A nanobody on the helical face of the ParE toxin

The surface covered by this nanobody lay across two helices and the N-terminal strand of ParE, the toxin of the bacterial type II toxin-antitoxin system parDE. It combined hydrophobic side chains with acidic and basic ones. All structures and binding effects described here were computed, and none was measured.

Target sequence: MHYKILLTKSFEKDFDNALSYITTKLLNRIAARNLLQKTRETINILSDSPSAFPVYHGSSNIKFEYHYILVGNYIIFYRIAEEEKTVYIACFLYSGQNIEKII

Starting nanobody: QVQLQESGGGLVQAGGSLRLSCAASGSVSSIFNADWDRQAPGKQRELVATIGMTRFRLYADSVKGRFTISRDNAKNTVYLQMNSLKPEDTAVYYCNAFILRDDGIFHEYWGQGTQVTVSS

A model of the two together, with the target as the first chain:
């Protein structure tokens, strides 16, 4: 059974901002293309195996149990809505940020 | 099942404009990103432009300032506005897109290509 994948507006904005930074500030089109590819492949795993990645334990947010995935220098956070059979992709953060303050 | 259909190619005089469309049909939840590539006879396929989900755009240096990529999410369609066309823009233009399907799978789809011919 496949889970539905829902890309949140926060994720969409975060991801495009990362790509724009890599291409316009770092001038590295190859890295941006690789990030695109790895991110798509990673999200594809979630449709069949939503529990494949570890739970994030550093959050004070008790409403949802977030999982995380490392993609290059970035982290994808997602949650599983089991009753809906849906994976919500919540955000896309640079790993050098203070993750606890943001999540 | 998802299909990409390109349209808008044709013959145009140098200095003219064309607008290419790439419509995604079928079980489309969203378009993650899309590219326009082109291939002239005897040349390698080259990236022309890329569009992301929100503000991300990338253009080949040879078309920057002349071509604009855009999308209409309500129609699941990606556009390439090509202005100030030159004979060296003559090529088959291909749309490809990574599409999140309604069943949660990301997959890449390609159109069959549309010919653009720019005469001097």
């Amino acid at each position: 059974m496949h889970y539905k994948i829902l890309l949140t507006k926060s994720f969409e904005k975060d991801f495009d901002n990362a790509l724009s930074y890599i291409t316009t500030k770092l001038l590295n089109r190859i890295a941006a293309r690789n990030l695109l590819q790895k991110t798509r492949e990673t999200i594809n795993i979630l449709s069949d195996s939503p529990s494949a990645f570890p739970v994030y334990h550093g959050s004070s947010n008790i409403k949802f149990e977030y999982h995380y995935i490392l993609v290059g220098n970035y982290i994808i956070f997602y949650r599983i809505a089991e009753e809906e059979k849906t994976v919500y992709i919540a955000c896309f953060l640079y790993s050098g940020q203070n993750i606890e303050k943001i999540i | 099942q998802v299909q990409l259909q390109e349209s808008g190619g044709g013959l145009v005089q140098a200095g003219g404009s064309l607008r290419l469309s790439c419509a995604a049909s079928g079980s489309v939840s969203s378009i993650f990103n899309a590219d326009w590539d082109r291939q002239a006879p005897g040349k390698q396929r080259e990236l022309v432009a890329t569009i992301g989900m929100t503000r991300f755009r990338l253009y080949a240096d040879s078309v920057k300032g002349r071509f604009t990529i855009s999308r209409d999410n309500a129609k699941n369609t990606v556009y390439l506005q090509m202005n100030s066309l030159k004979p060296e823009d003559t090529a088959v233009y291909y749309c490809n897109a990574f599409i999140l399907r309604d069943d949660g799978i990301f997959h890449e789809y390609w159109g069959q290509g549309t010919q653009v011919t720019v005469s001097s």

Numbering runs sequentially along each chain, without an antibody scheme, and substituted positions always belong to the binder. At the start, binder F32 in CDR1 rested on target L7, F11, F15 and L36. CDR2 lay around target D16, while CDR3 reached from target R40 to the N-terminus. Each variant was made from the best design so far, called the working design, and compared with it.

The first variant combined G to N at position 52 with F to L at position 56, and predicted binding was far weaker. Binder G52 had grazed target D16, and F56 had covered D16, L19, S20 and T23. Asparagine may have crowded the CDR2 loop while leucine covered less of the helix, but no reliable pose emerged to show this.

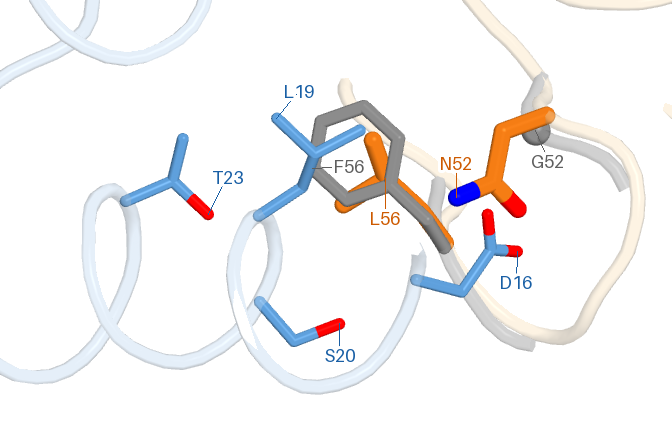
G to N at 52 and F to L at 56, laid onto the earlier pose near target D16, L19, S20 and T23, with old side chains gray, new ones orange and target residues blue. In every panel, a dashed line is a polar contact in that particular model; some don't hold up in repeat predictions, and the text doesn't count them.

With F to T at position 56 and F to H at position 98, the modelled interaction got weaker. Threonine hydrogen-bonded to target D16 and touched S20 but no longer covered L19 or T23. In CDR3, histidine met target L36 where phenylalanine had lain against R40. The added hydrogen bonding apparently did not repay the loss of hydrophobic cover.

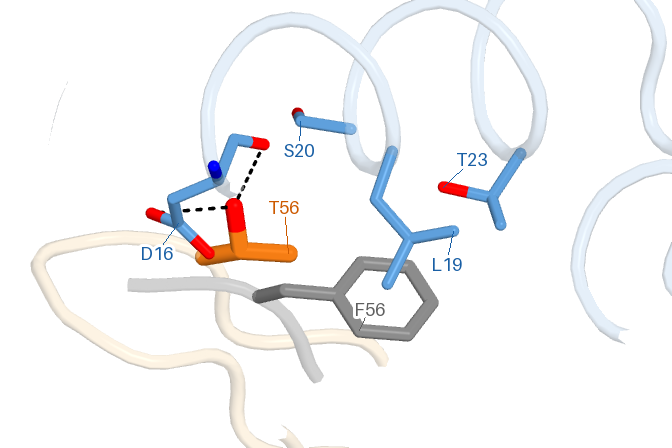
F to T at 56, with target D16, L19, S20 and T23.

F to Y at position 32, together with F to L at position 56, gave a much poorer predicted binder. The complex could not be modelled with confidence. Binder F32 had occupied a hydrophobic patch where a hydroxyl might find no partner, although the smaller residue at 56 could also have been responsible.

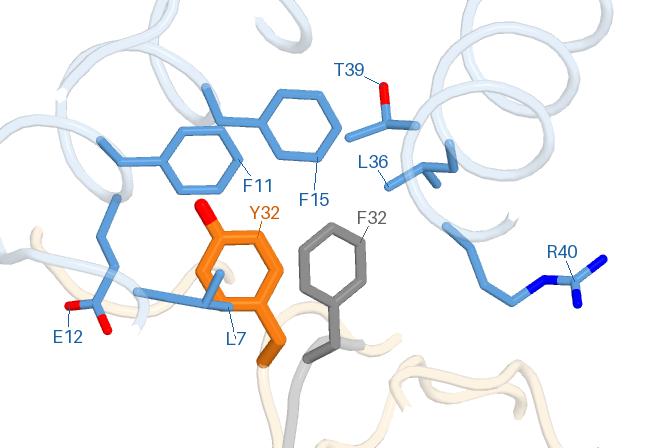
F to Y at 32, among target L7, F11, E12, F15, L36, T39 and R40.

N to G at position 33 and L to I at position 58 left predicted binding about the same. Glycine gave up the asparagine's contact with target L36, and the side chain at 58 shifted from target R29 to T23. These contacts seemed exchangeable, and the working design was retained.

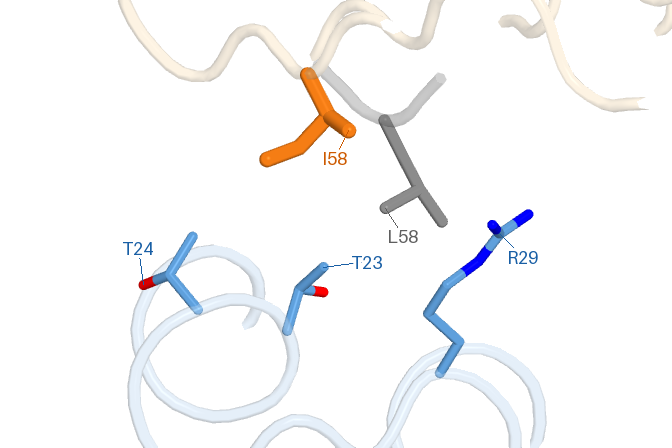
L to I at 58, near target T23, T24 and R29.

The variant with D to S at position 35 and M to L at position 53 came out ahead in the prediction. Neither residue at 35 made steady contact with the target. Leucine in CDR2 kept methionine's packing against target E12 and F15 and its backbone hydrogen bond to D16, though not the contact with F11. The contacts did not explain the gain. Both substitutions entered the working design.

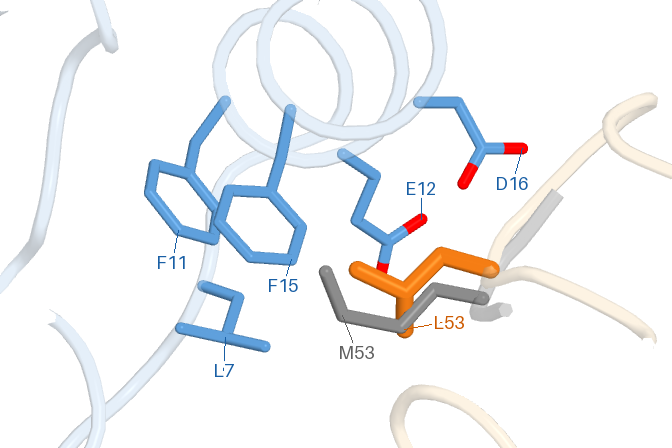
M to L at 53, with target L7, F11, E12, F15 and D16.

After L to S at position 100 and I to R at position 105, the modelled interaction got stronger. Serine abandoned the leucine's contacts with target I5 and L7, while binder F106 picked up I5. Arginine still touched target H2, and it also reached N44 and formed a salt bridge with D48. A long, positive side chain plausibly suited this polar edge, though neither substitution could be credited alone. Both were carried forward.

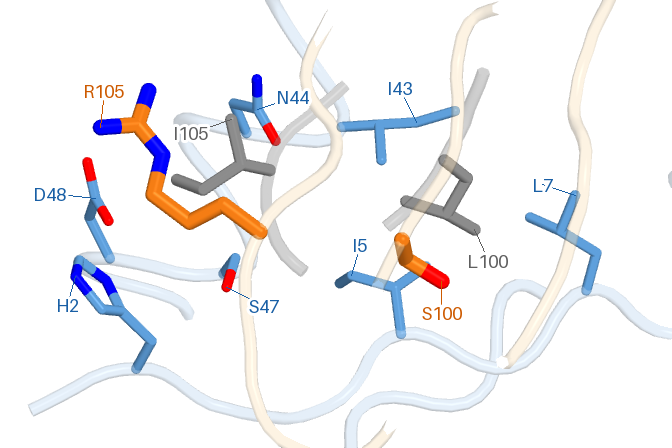
I to R at 105 and L to S at 100, with target H2, I5, L7, I43, N44, S47 and D48.

T to V at position 54, paired with H to D at position 107, made the nanobody much less likely to bind, by the model. Valine has threonine's shape without its hydroxyl, so the side-chain hydrogen bond to target D16 disappeared while the backbone bond remained. The new aspartate in CDR3 only brushed target N44, offering little in return.

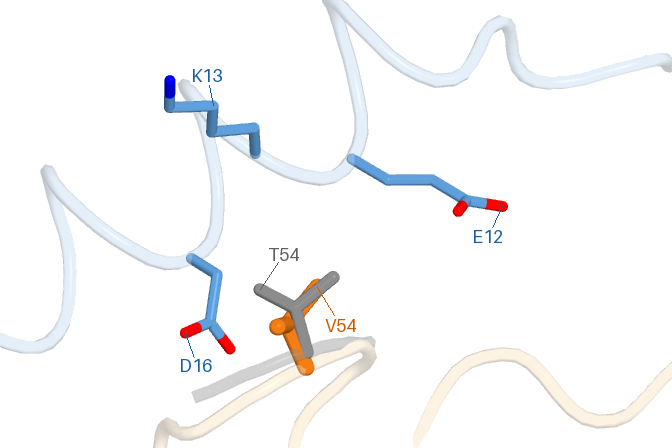
T to V at 54, beside target E12, K13 and D16.

S to R at position 30 and S to D at position 35 made little difference to the prediction. Neither CDR1 serine had held a steady contact, whereas arginine paired with target E12 and aspartate with target R33. However, binder F32 lost target F11, and binder E108 lost its salt bridge to R40. The gains and losses may have cancelled, and the variant was not adopted.

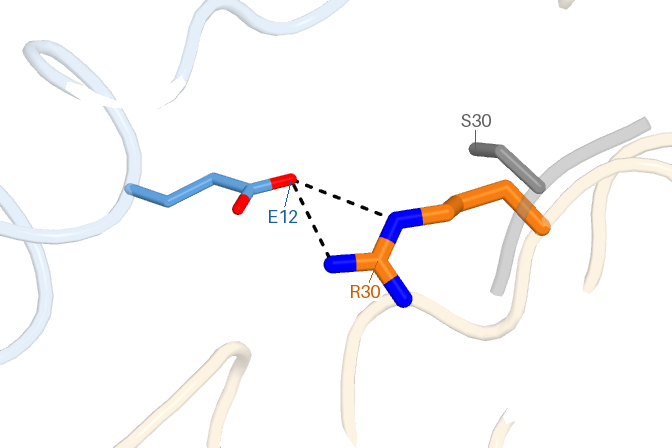
S to R at 30, with target E12.

Predicted binding was weaker with A to V at position 34 and T to V at position 54. Position 34 stayed clear of the target. Valine at 54 again lacked the side-chain bond to target D16, and binder R55 lost its hydrogen bond to N17. A repeated setback with a different accompanying substitution suggested that the threonine hydroxyl mattered.

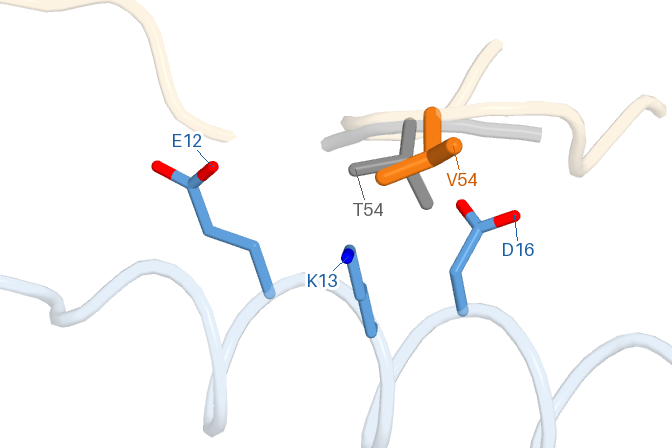
T to V at 54, shown with target E12, K13 and D16.

A variant carrying F to Y at position 98 and R to D at position 105 came out far behind in the prediction. Tyrosine still lay against target R40. Aspartate hydrogen-bonded to target H2 but placed a negative charge near D48, where arginine had formed a salt bridge. Repulsion was a likely contributor, although a cost from the tyrosine could not be excluded.

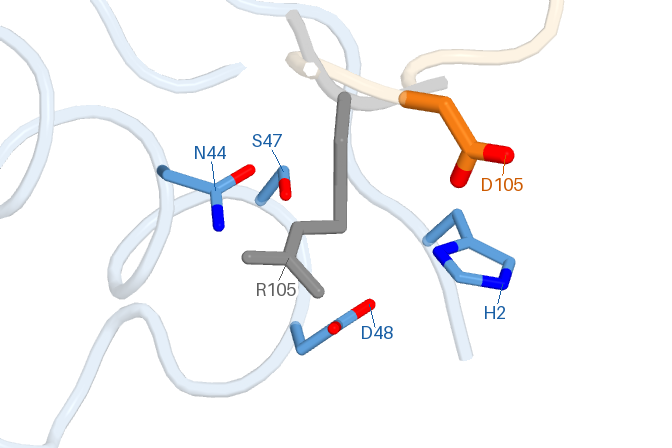
R to D at 105, with target H2, N44, S47 and D48.

F to Q at position 32 and L to F at position 58 produced a far poorer predicted binder. No dependable pose was found. In the working design, binder F32 touched target L7, F11, F15, L36, R40 and I43, a largely hydrophobic pocket that polar glutamine would probably fill badly. The larger ring at 58 might also have crowded target R29 and R33.

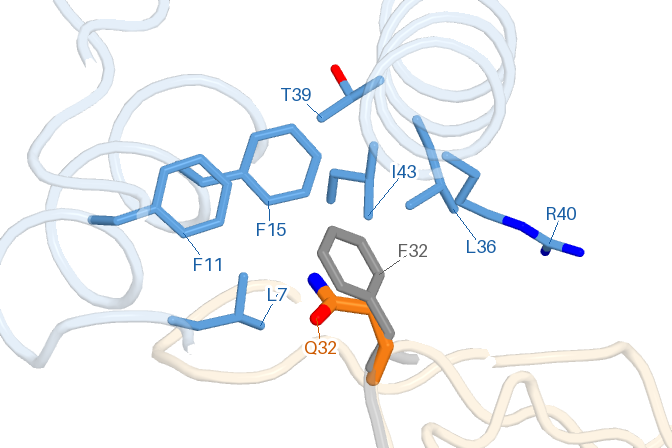
F to Q at 32, laid onto the earlier pose among target L7, F11, F15, L36, T39, R40 and I43.

With L to N at position 53 and G to T at position 104, the modelled interaction got much weaker. Leucine had by then been packing against target L7, F11, E12 and F15, whereas asparagine only skimmed this area and lost the backbone bond to D16. Threonine, replacing a glycine that scarcely met the target, engaged H2, K4 and S47. These additions at the edge apparently could not replace hydrophobic packing at the centre.

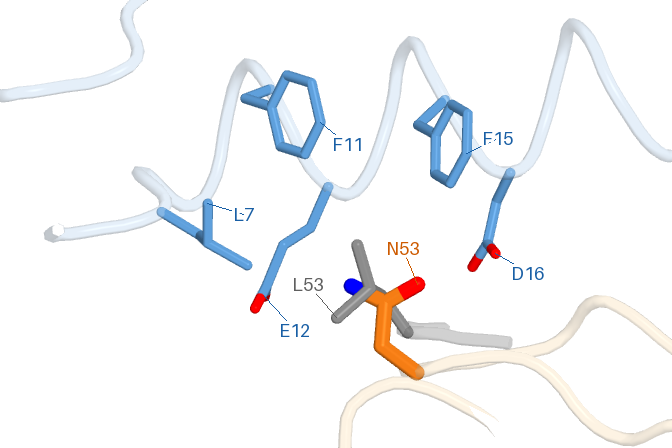
L to N at 53, with target L7, F11, E12, F15 and D16.

F to L at position 56 and F to Y at position 106 left predicted binding far weaker. Leucine touched target D16 and L19 but lost S20, T23 and the backbone bond to D16. Tyrosine kept the phenylalanine's contacts with target I5, I43 and N44 and added L7. The losses pointed toward position 56, though binder F32 also slipped away from target L36 and R40.

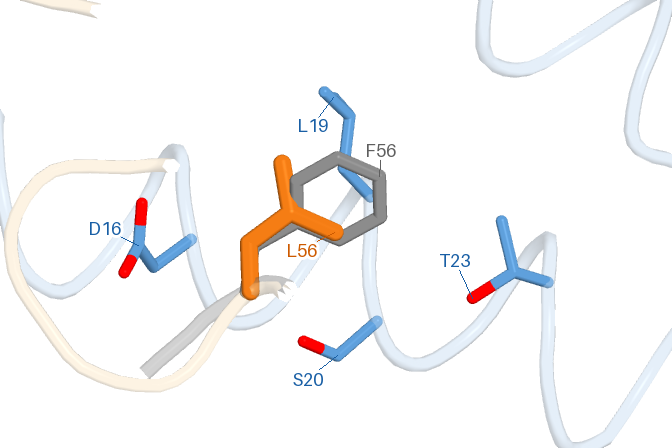
F to L at 56, against target D16, L19, S20 and T23.

When F to L at position 56 accompanied D to Y at position 103, the variant fell behind in the prediction. Leucine kept the bond to target D16 this time but still missed T23. Where aspartate had only grazed target H2, tyrosine lay on K4 and L6 and made a backbone hydrogen bond with I5. Meanwhile binder F106 lost target I5 and I43, so CDR3 seemed to have traded one hold for another.

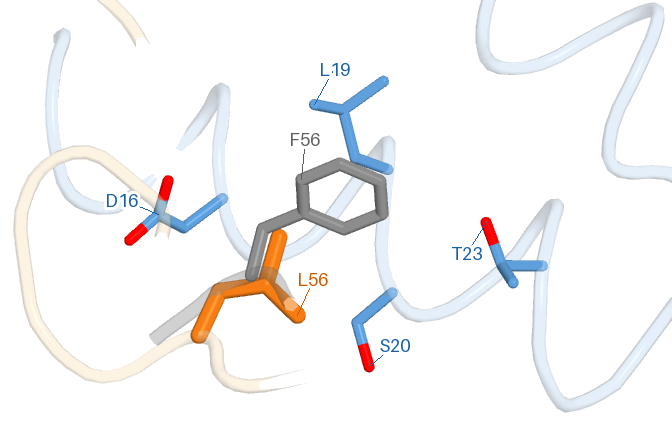
F to L at 56, shown with target D16, L19, S20 and T23.

Y to D at position 59 and E to Y at position 108 made binding much less likely, by the model. The backbone hydrogen bond from position 59 to target R29 faded to a slight touch, despite aspartate's complementary charge. At 108, a salt bridge with target R40 became simple packing. Either loss could have loosened the interface.

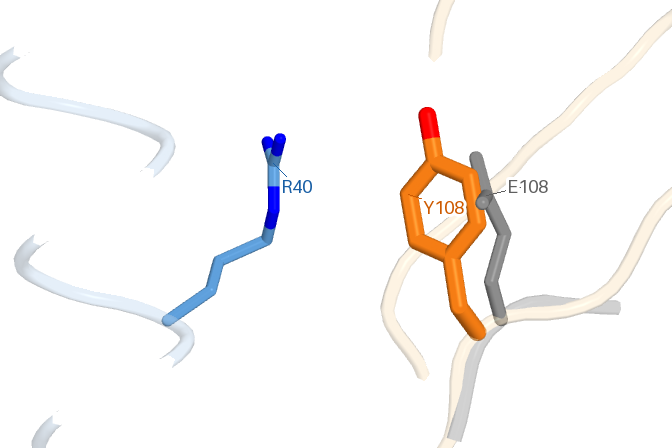
E to Y at 108, beside target R40.

Predicted binding was essentially unchanged by N to D at position 33 and R to I at position 105. Aspartate kept the contact with target L36 and turned a hydrogen bond to R40 into a salt bridge. Isoleucine retained target H2 but lost N44 and D48. One salt bridge may have compensated for the other, and the working design stayed in place.

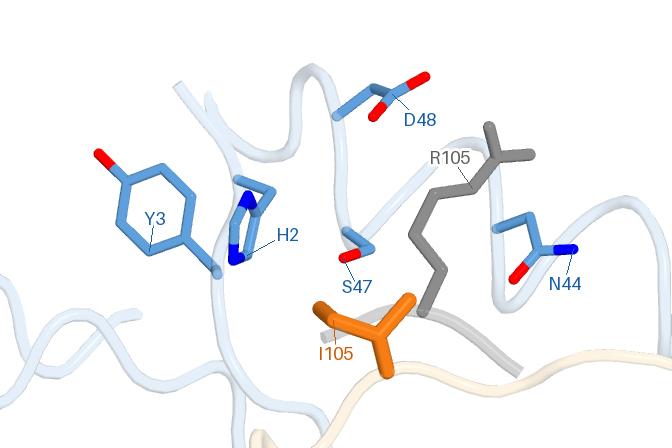
R to I at 105, with target H2, Y3, N44, S47 and D48.

L to M at position 53 with R to I at position 105 came out about level in the prediction and was not adopted. Methionine covered target F11, E12 and F15, missing L7, and isoleucine again kept only H2. Restoring both starting residues had little effect, which argued against either the leucine or the arginine being essential to the earlier gains.

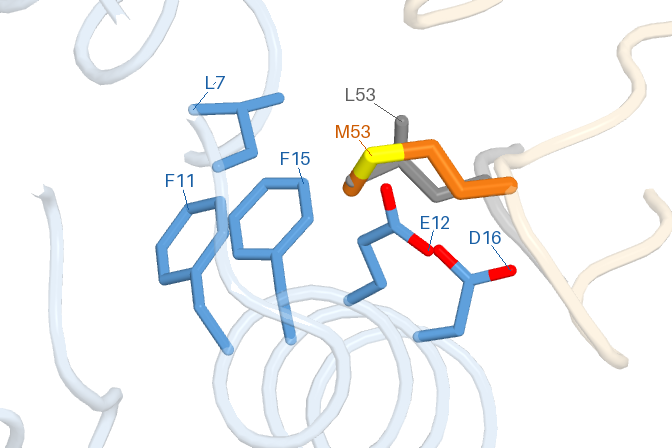
L to M at 53, among target L7, F11, E12, F15 and D16.

F to L at position 98 with R to I at position 105 gave far weaker predicted binding. The model found no convincing pose. Because isoleucine at 105 had been tolerated in other variants, suspicion fell on position 98, where a flat ring may rest on target R40 better than a branched side chain does.

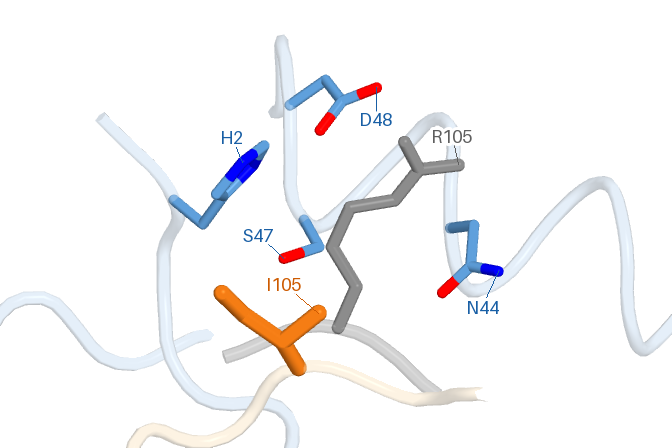
R to I at 105, laid onto the earlier pose near target H2, N44, S47 and D48.

The best design overall carried D to S at position 35, M to L at position 53, L to S at position 100 and I to R at position 105. It was a better predicted binder than the starting nanobody, and its interface was modelled with confidence.

Final nanobody: QVQLQESGGGLVQAGGSLRLSCAASGSVSSIFNASWDRQAPGKQRELVATIGLTRFRLYADSVKGRFTISRDNAKNTVYLQMNSLKPEDTAVYYCNAFISRDDGRFHEYWGQGTQVTVSS

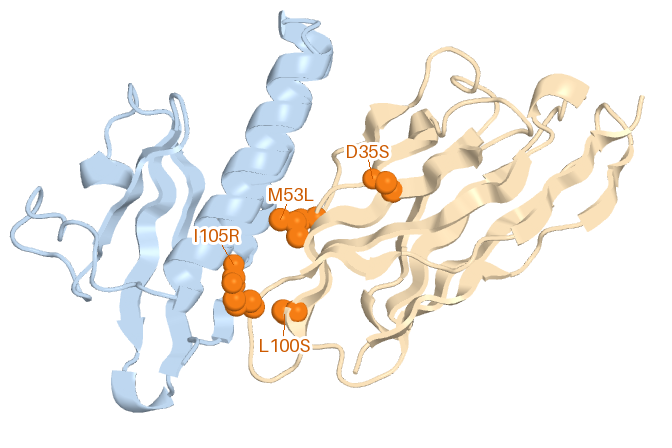
The whole final complex, with the target pale blue, the binder pale orange and side chains that differ from the start as orange spheres.

Substitutions always came in pairs, so the preferences at single positions remain inferences. The predictions favored a hydrophobic centre, with phenylalanine at binder position 32 and leucine or methionine at 53 covering the patch around target F11 and F15. They favored threonine at 54 to hydrogen-bond with target D16, phenylalanine at 56 to span the helix as far as T23, and phenylalanine at 98 against R40. Toward the edges, they favored keeping binder Y59 by target R29, F106 on I5 and I43, and E108 paired with R40, while position 105 accepted arginine or isoleucine.

The predictions disfavored polar side chains at 32 or 53, loss of the hydroxyl at 54, smaller residues at 56 or 98, and a negative charge facing target D48. New contacts at the rim brought no predicted gain when they came with losses at the centre.